The target is an IrrE N-terminal-like domain-containing protein.

Target sequence: MHPQTQASTSPGEPVDNDPANTVLRVGQLGFDAPATLLATFGLKLERVADNEPIPGSFWGDEEAGIIGITVYARDDTPVHSLLHEAGHLIVLPEERRPDVHTDATDSIEEEDATCYLQIVLADRLPGVGRERLMADMDAWGYSFRMGSTRAWFEQDAADARAFLLERGLPC

Starting minibinder: MTPEEIKEAFSIIKEKLNAPAEMKRRGSVGEFWVEVEEVPDNIEELVEKYDLTSYDVFRNPEGKLIIGIIRVN

Folding the sequences together gives this model.
């Protein structure tokens, strides 16, 4: 069995040399460290069996999902996706978390704060760090107008940082 | 909006603007970068018509003028 589908090239489908194939996945870290990190914010991490649909995943496939205070992930879920979805729950007021199912926010300000927070939190995961996470976000295709996640984080993210600061969140 | 509805809206906008475009996504965000020669007068109308969240106008590192259209869910 191939580690990735060998289907002929279809528009919009990943190919074998896709940079997104290089990103760090939760199974490479194991679930204990991410679960411990999420618990410090009152969140839970639930492991989903291989090839099963991830509950609360907006895009589907291997991307993490959120329902209430629980983040769902498979072994093949990218670490950046797990931290991004956890970040949504962390930036929300705690009273809004029980109502979350799949969709966390309709606010660009909260989305940008989430992108900032996931980078900061990567330093709290052994074996990850913000440098690797930003590279993985670029490889995955996160869109930042400065041309890279690092450039955005260092030069264009002051409002996102301020959002986190005023709420007493890591920045 | 569902991922399919977002993709359909972006496809229609790409056709109406007759411009090169690339779909991006991150978490629950649908984002669509359209490369234009100038910002069309009707861009705000299009964003509202298709229930999208907002747009930004910027130049990418290559100097191309981009409209970044976003749907946050």
């Amino acid at each position: 069995m191939h580690p990735q589908t060998q289907a002929s090239t279809s528009p919009g489908e990943p190919v074998d040399n896709d940079p997104a194939n290089t990103v760090l996945r939760v199974g490479q870290l194991g679930f204990d460290a991410p679960a411990t990190l999420l618990a410090t914010f009152g969140l839970k991490l639930e492991r989903v069996a291989d090839n099963e649909p991830i509950p609360g995943s907006f895009w589907g496939d291997e991307e993490a999902g959120i329902i209430g205070i629980t983040v769902y992930a498979r072994d093949d879920t990218p670490v950046h996706s797990l931290l991004h979805e956890a970040g949504h729950l962390i930036v929300l007021p705690e009273e809004r978390r029980p109502d979350v199912h799949t969709d966390a926010t309709d606010s660009i300000e909260e989305e940008d704060a989430t992108c900032y927070l996931q980078i900061v939190l990567a330093d709290r995961l052994p074996g990850v760090g913000r440098e690797r996470l930003m590279a993985d976000m670029d490889a995955w295709g996160y869109s930042f107008r400065m041309g890279s996640t690092r450039a955005w984080f260092e030069q264009d993210a002051a409002d996102a940082r301020a959002f986190l600061l005023e709420r007493g969140l890591p920045c | 909006m569902t991922p399919e509805e977002i993709k359909e809206a972006f496809s229609i906008i790409k056709e109406k603007l007759n411009a090169p475009a690339e779909m991006k996504r991150r978490g629950s965000v649908g984002e669509f970068w359209v490369e234009v020669e100038e910002v069309p007068d009707n861009i705000e109308e299009l964003v509202e018509k298709y229930d999208l969240t907002s747009y930004d106008v910027f130049r990418n590192p290559e100097g191309k003028l981009i409209i970044g259209i976003i749907r946050v869910n």

Structures and binding outcomes alike are computer predictions, not measurements.

The first candidate is W33N, in the binder's second strand, where the tryptophan lies against target S143, F144 and R145. Set against the starting design, its predicted binding is indistinguishable, so the start remains the running best. The asparagine only grazes S143, while binder N73 gains a hydrogen bond to target D103. Either the ring contributes little or that distant bond makes up for it.

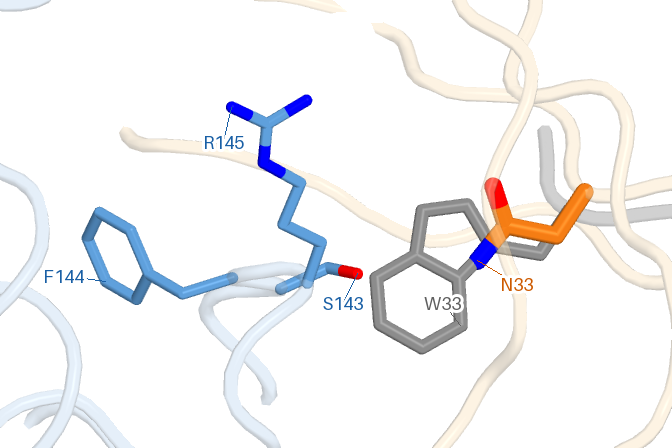
W33N beside target S143, F144 and R145, with the old side chain gray, the new one orange and target residues blue. These views use one predicted model apiece and draw its polar contacts as dashes; the text counts only contacts that most of the models share.

Next is G27V+V72I, in two binder loops. The G27 backbone hydrogen-bonds to target W59, and V72 rests on target T105, D106 and I108. With this pair, predicted affinity falls. The complex cannot be modelled reliably, so there are no new contacts to read. Valine may crowd a turn that needs glycine, but the two mutations cannot be separated.

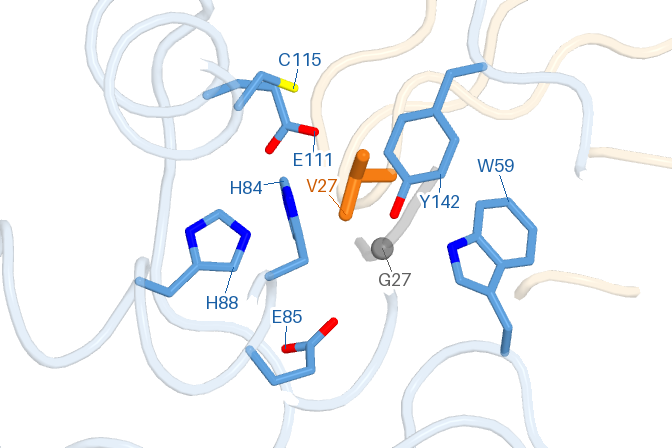
G27V among target W59, H84, E85, H88, E111, C115 and Y142.

W33S again removes the binder's ring from target S143, F144 and R145. If you make this mutation, modelled binding stays put, and W33 is kept. The serine just brushes S143 and the binder shifts: its I6 and K7 reach target W59, its K24 moves from target S143 to G141, and its R25 and R26 lose salt bridges to target E63 and D112. These changes may roughly cancel.

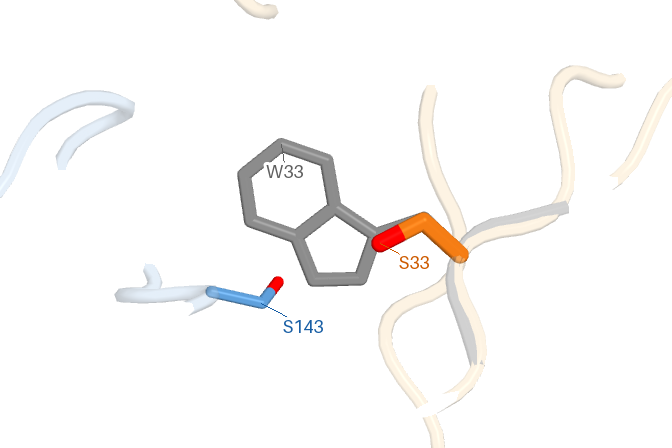
W33S near target S143, with the old binder laid onto the new pose.

K7I replaces a lysine in the binder's first helix that has no lasting contact with the target. The predicted verdict is a gain, and K7I joins the running best. The isoleucine settles against target W59, while binder S28 trades a hydrogen bond to target H88 for contact with target F58. A branched hydrocarbon probably covers the indole better than a flexible, charged chain.

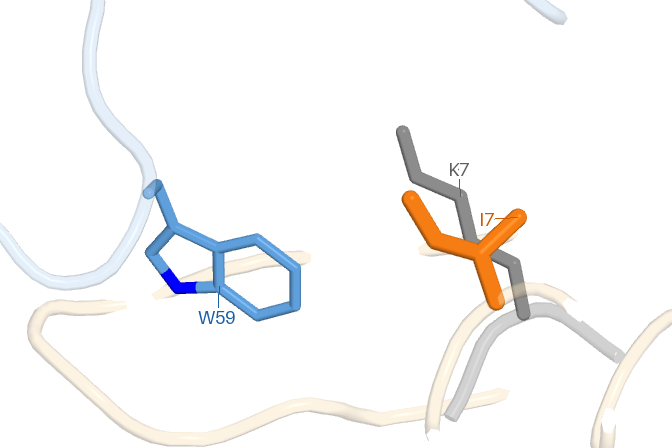
K7I beside target W59.

K24H+R26K changes the binder's first strand, where K24 touches target S143 and R26 lies on target C115 and Y142. When you put both in, expected affinity rises, and both are carried forward. H24 stays on S143, while K26 leaves C115, keeps Y142 and hydrogen-bonds to the S143 backbone. The compact amine may suit that backbone carbonyl better than a broad guanidinium does, though this candidate alone cannot divide the credit.

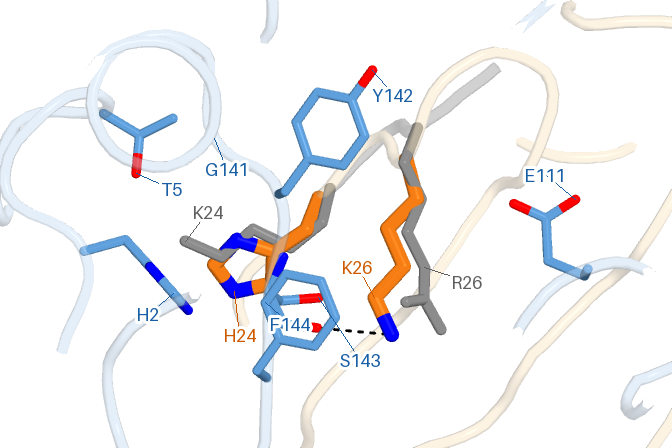
K24H+R26K with target residues including E111, G141, Y142, S143 and F144.

K26R puts arginine back where the binder's lysine meets target Y142 and the S143 backbone, leaving H24 in place. Against the running best, its predicted binding is inferior. Arginine regains target C115 but forfeits the S143 bond, and binder N73 loses a backbone bond to target A104. This isolates a preference for lysine, plausibly for its hydrogen bond; what H24 adds remains open.

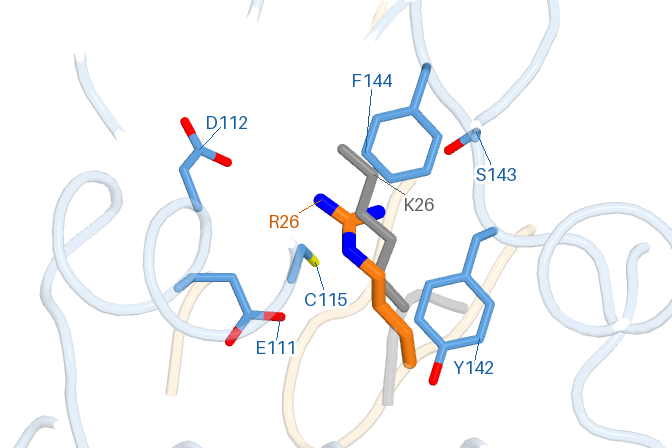
K26R among target E111, D112, C115, Y142, S143 and F144.

I7F alters the binder helix residue that sits on target W59. With the binder so modified, computed affinity falls. Phenylalanine still touches W59, but binder M23 no longer does. The larger, rigid ring seems to take its place on the indole at a neighbour's expense.

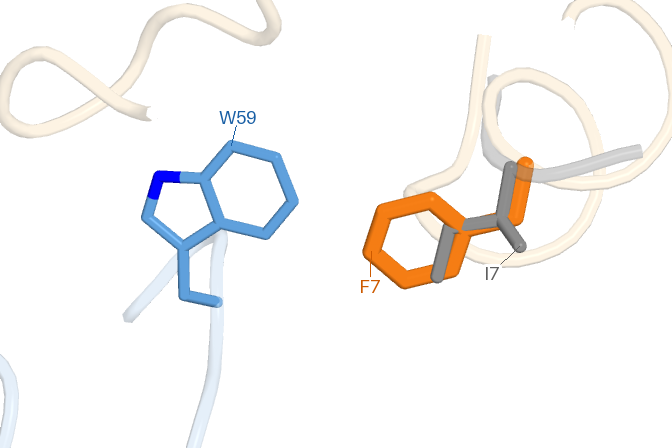
I7F beside target W59.

P61E+V72A changes two binder loops, with P61 lying on target M146 and G147, and V72 on target T105, D106 and I108. Make both, and predicted binding goes down. The glutamate hardly reaches the proline's partners, and the alanine lets go of I108. Binder T53 also loses I108, and binder W33 loses target R145. New contacts, including a salt bridge from binder K26 to target D112, apparently cannot repay the lost nonpolar packing, although either mutation could be responsible.

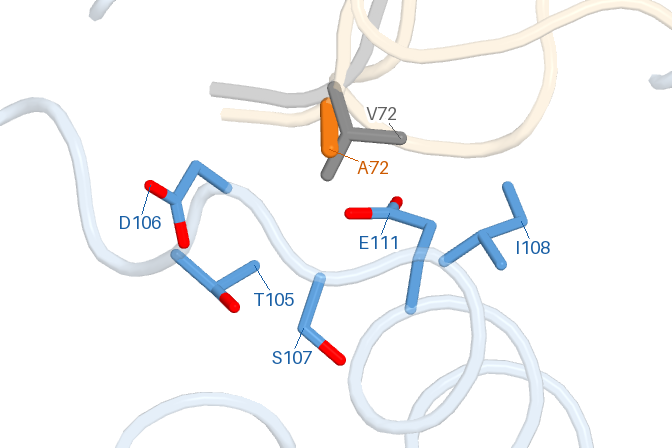
V72A with target T105, D106, S107, I108 and E111.

N73K changes the binder's C-terminal residue, which touches target F58 and pairs its backbone with those of target A104 and T105. The computed verdict is a large loss. Lysine gives up all of this to lie against target D103, while binder S28 recovers its bond to target H88. The long, positive side chain may draw the terminus out of its backbone pairing.

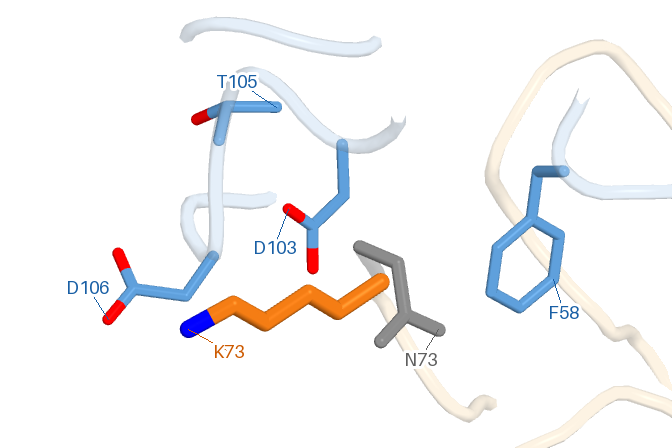
N73K with target F58, D103, T105 and D106.

In M23V+E62V, the binder's first-strand methionine touches target W59, whereas the loop glutamate has no steady partner on the target. When these go in, modelled affinity falls. Neither valine makes a persistent contact. The simplest reading is that valine at position 23 is too short to reach W59, but a cost from E62V cannot be excluded.

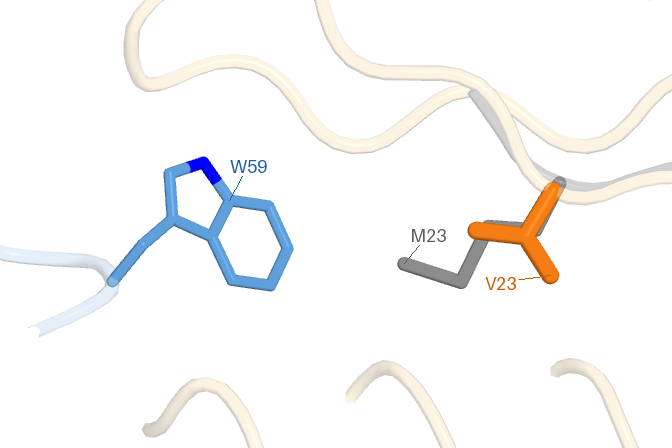
M23V near target W59.

S28W replaces a binder loop serine that rests on target F58. Compared with the running best, its predicted binding is far inferior. Yet the tryptophan touches target F58, H88 and T105, hydrogen-bonds to target H84, H88 and E111, and bonds through its backbone to target W59. Binder N73 loses its backbone bond to T105. The contacts do not explain so large a drop; forcing a bulky ring among polar groups may carry its own cost.

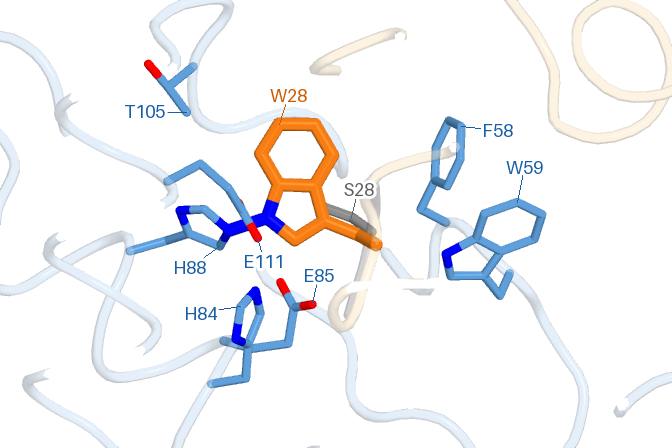
S28W among target F58, W59, H84, E85, H88, T105 and E111.

V29F is in the binder's second strand, where valine lies against target E111. Through this mutation, expected affinity falls. The ring stays on E111, and binder K26 and V72 pick up target C115 and S107, respectively. Binder N73, however, exchanges its backbone bonds with target A104 and T105 for a bond to D103. A large nonpolar group offers a carboxylate little and may displace the terminus.

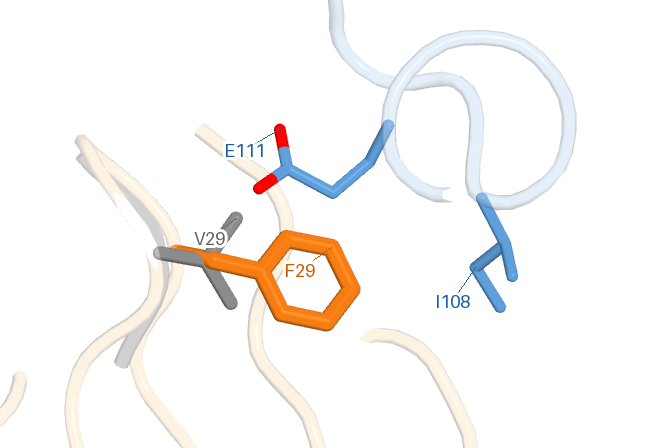
V29F beside target I108 and E111.

E31N shortens and neutralizes a second-strand binder residue that hydrogen-bonds to target S143. If you make it, computed binding goes down. Asparagine bonds to both the side chain and backbone of S143, and binder K26 gains target C115 and a salt bridge to D112. These contacts leave the loss unexplained, though glutamate's reach or charge may matter.

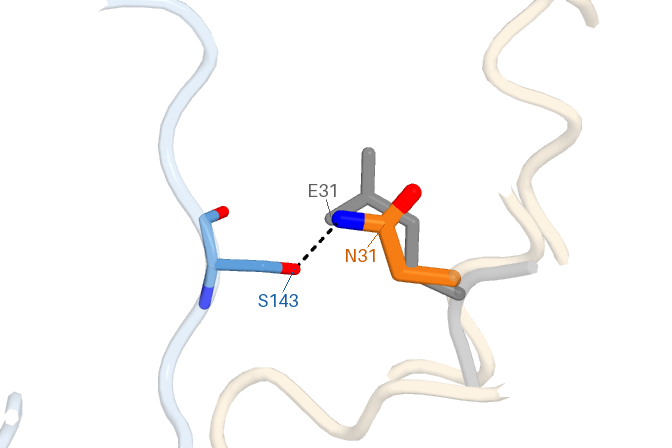
E31N beside target S143.

D56L+P61V replaces the binder's third-strand aspartate, salt-bridged to target R145, and the proline on target M146 and G147. The predicted verdict is a large loss, and no dependable arrangement of the complex emerges. Leucine cannot pair with arginine's charge, and valine lacks proline's backbone restraint, so either or both could loosen this edge of the interface.

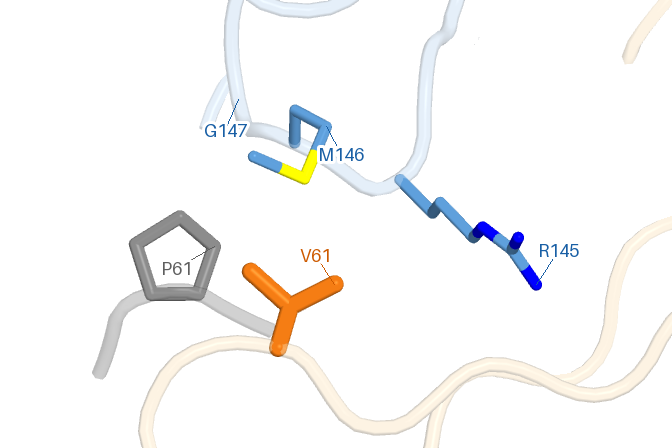
P61V near target R145, M146 and G147, with the variant laid onto the earlier design's pose.

D56Y+E62M changes the same partner of target R145, along with the binder loop glutamate that has no stable target contact. When you introduce the pair, predicted affinity falls. Neither new side chain engages the target consistently, and binder P61 comes away from target M146 and G147. The missing salt bridge is a likely cause, consistent with D56L+P61V, although neither candidate changes D56 alone.

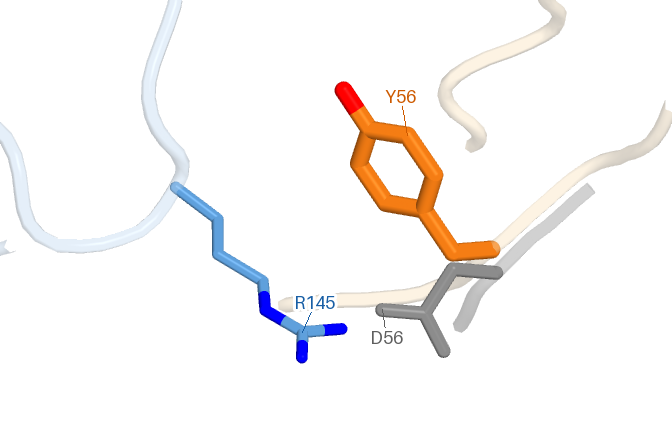
D56Y near target R145.

P3K sits early in the binder's first helix, where proline lies on target F58 and W59. Set beside the running best, its modelled binding is inferior. Lysine keeps both contacts and adds a hydrogen bond to the W59 backbone, but binder W33 loses target R145 and binder P61 loses target M146. Proline's compact ring may help seat the binder so that those distant contacts can form.

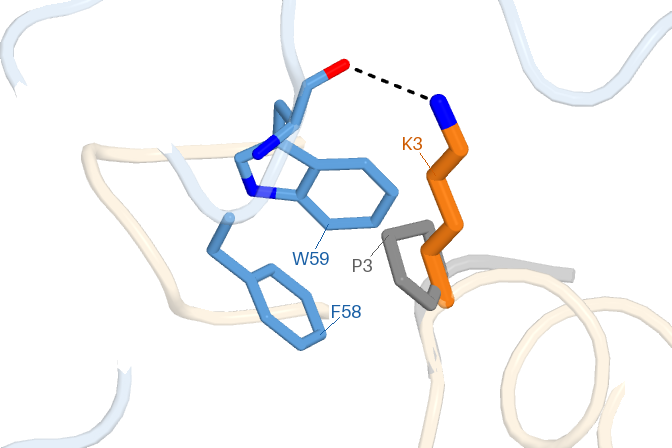
P3K beside target F58 and W59.

R25K changes a first-strand binder arginine that lies along target W59 and forms a salt bridge with target E63. With this mutation, predicted affinity holds steady, and the running best keeps R25. Lysine retains W59 without the bridge, which suggests that the packing matters more here than the ion pair.

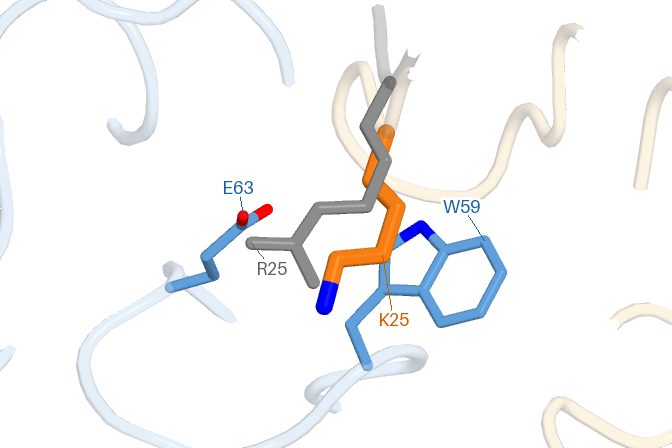
R25K with target W59 and E63.

V29T replaces the binder's second-strand valine that lies against target E111. If you make it, predicted binding goes up sharply, and this becomes the running best. Threonine hydrogen-bonds to E111, although binder N73 loses its backbone bond to target T105. It keeps valine's branched, strand-friendly shape while swapping a methyl for a hydroxyl, probably giving the carboxylate a partner that neither valine nor phenylalanine can supply.

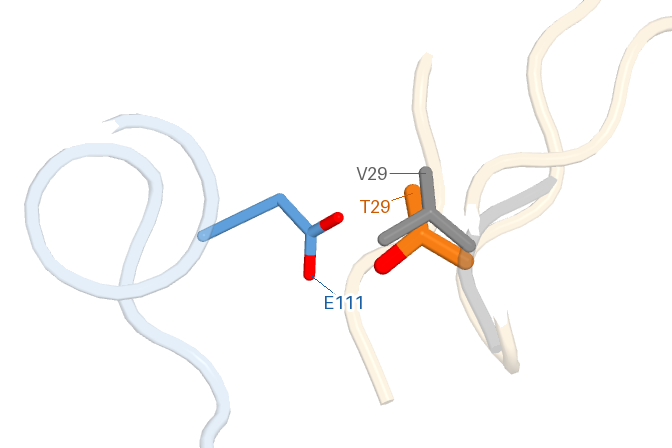
V29T beside target E111.

The best design overall carries K7I+K24H+R26K+V29T and is predicted to bind far better than the start, with a confidently modelled interface.

Its sequence: MTPEEIIEAFSIIKEKLNAPAEMHRKGSTGEFWVEVEEVPDNIEELVEKYDLTSYDVFRNPEGKLIIGIIRVN

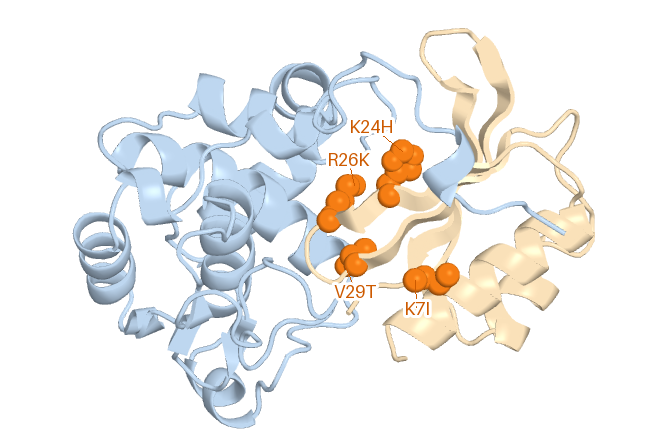
The whole final complex, with the target pale blue, the binder pale orange and the side chains that differ from the start as orange spheres.

The predictions favor a binder that covers target F58 and W59 with well-fitted, largely aliphatic surface, here from binder P3, I6, I7, M23 and the stem of R25. Isoleucine suits position 7 better than lysine or phenylalanine, while position 25 accepts arginine or lysine. At the polar part of the site they favor well-placed hydrogen bonds: binder T29 to target E111, binder K26 to the backbone of target S143, and binder E31 to the same serine. They also favor a small serine at binder position 28, and asparagine at 73, paired with the backbone of target A104.

On the weaker evidence of paired mutations, the binder should keep M23, G27, P61, V72 and the D56 that meets target R145. Binder W33, despite its broad contact, can give way to a small polar residue with little predicted change. The predictions disfavor aromatic bulk at binder positions 7, 28 and 29, lysine at 3 or 73, and arginine at 26. Extra contacts alone are a poor guide: the favored side chains match the chemistry of their partners while leaving the rest of the interface largely in place.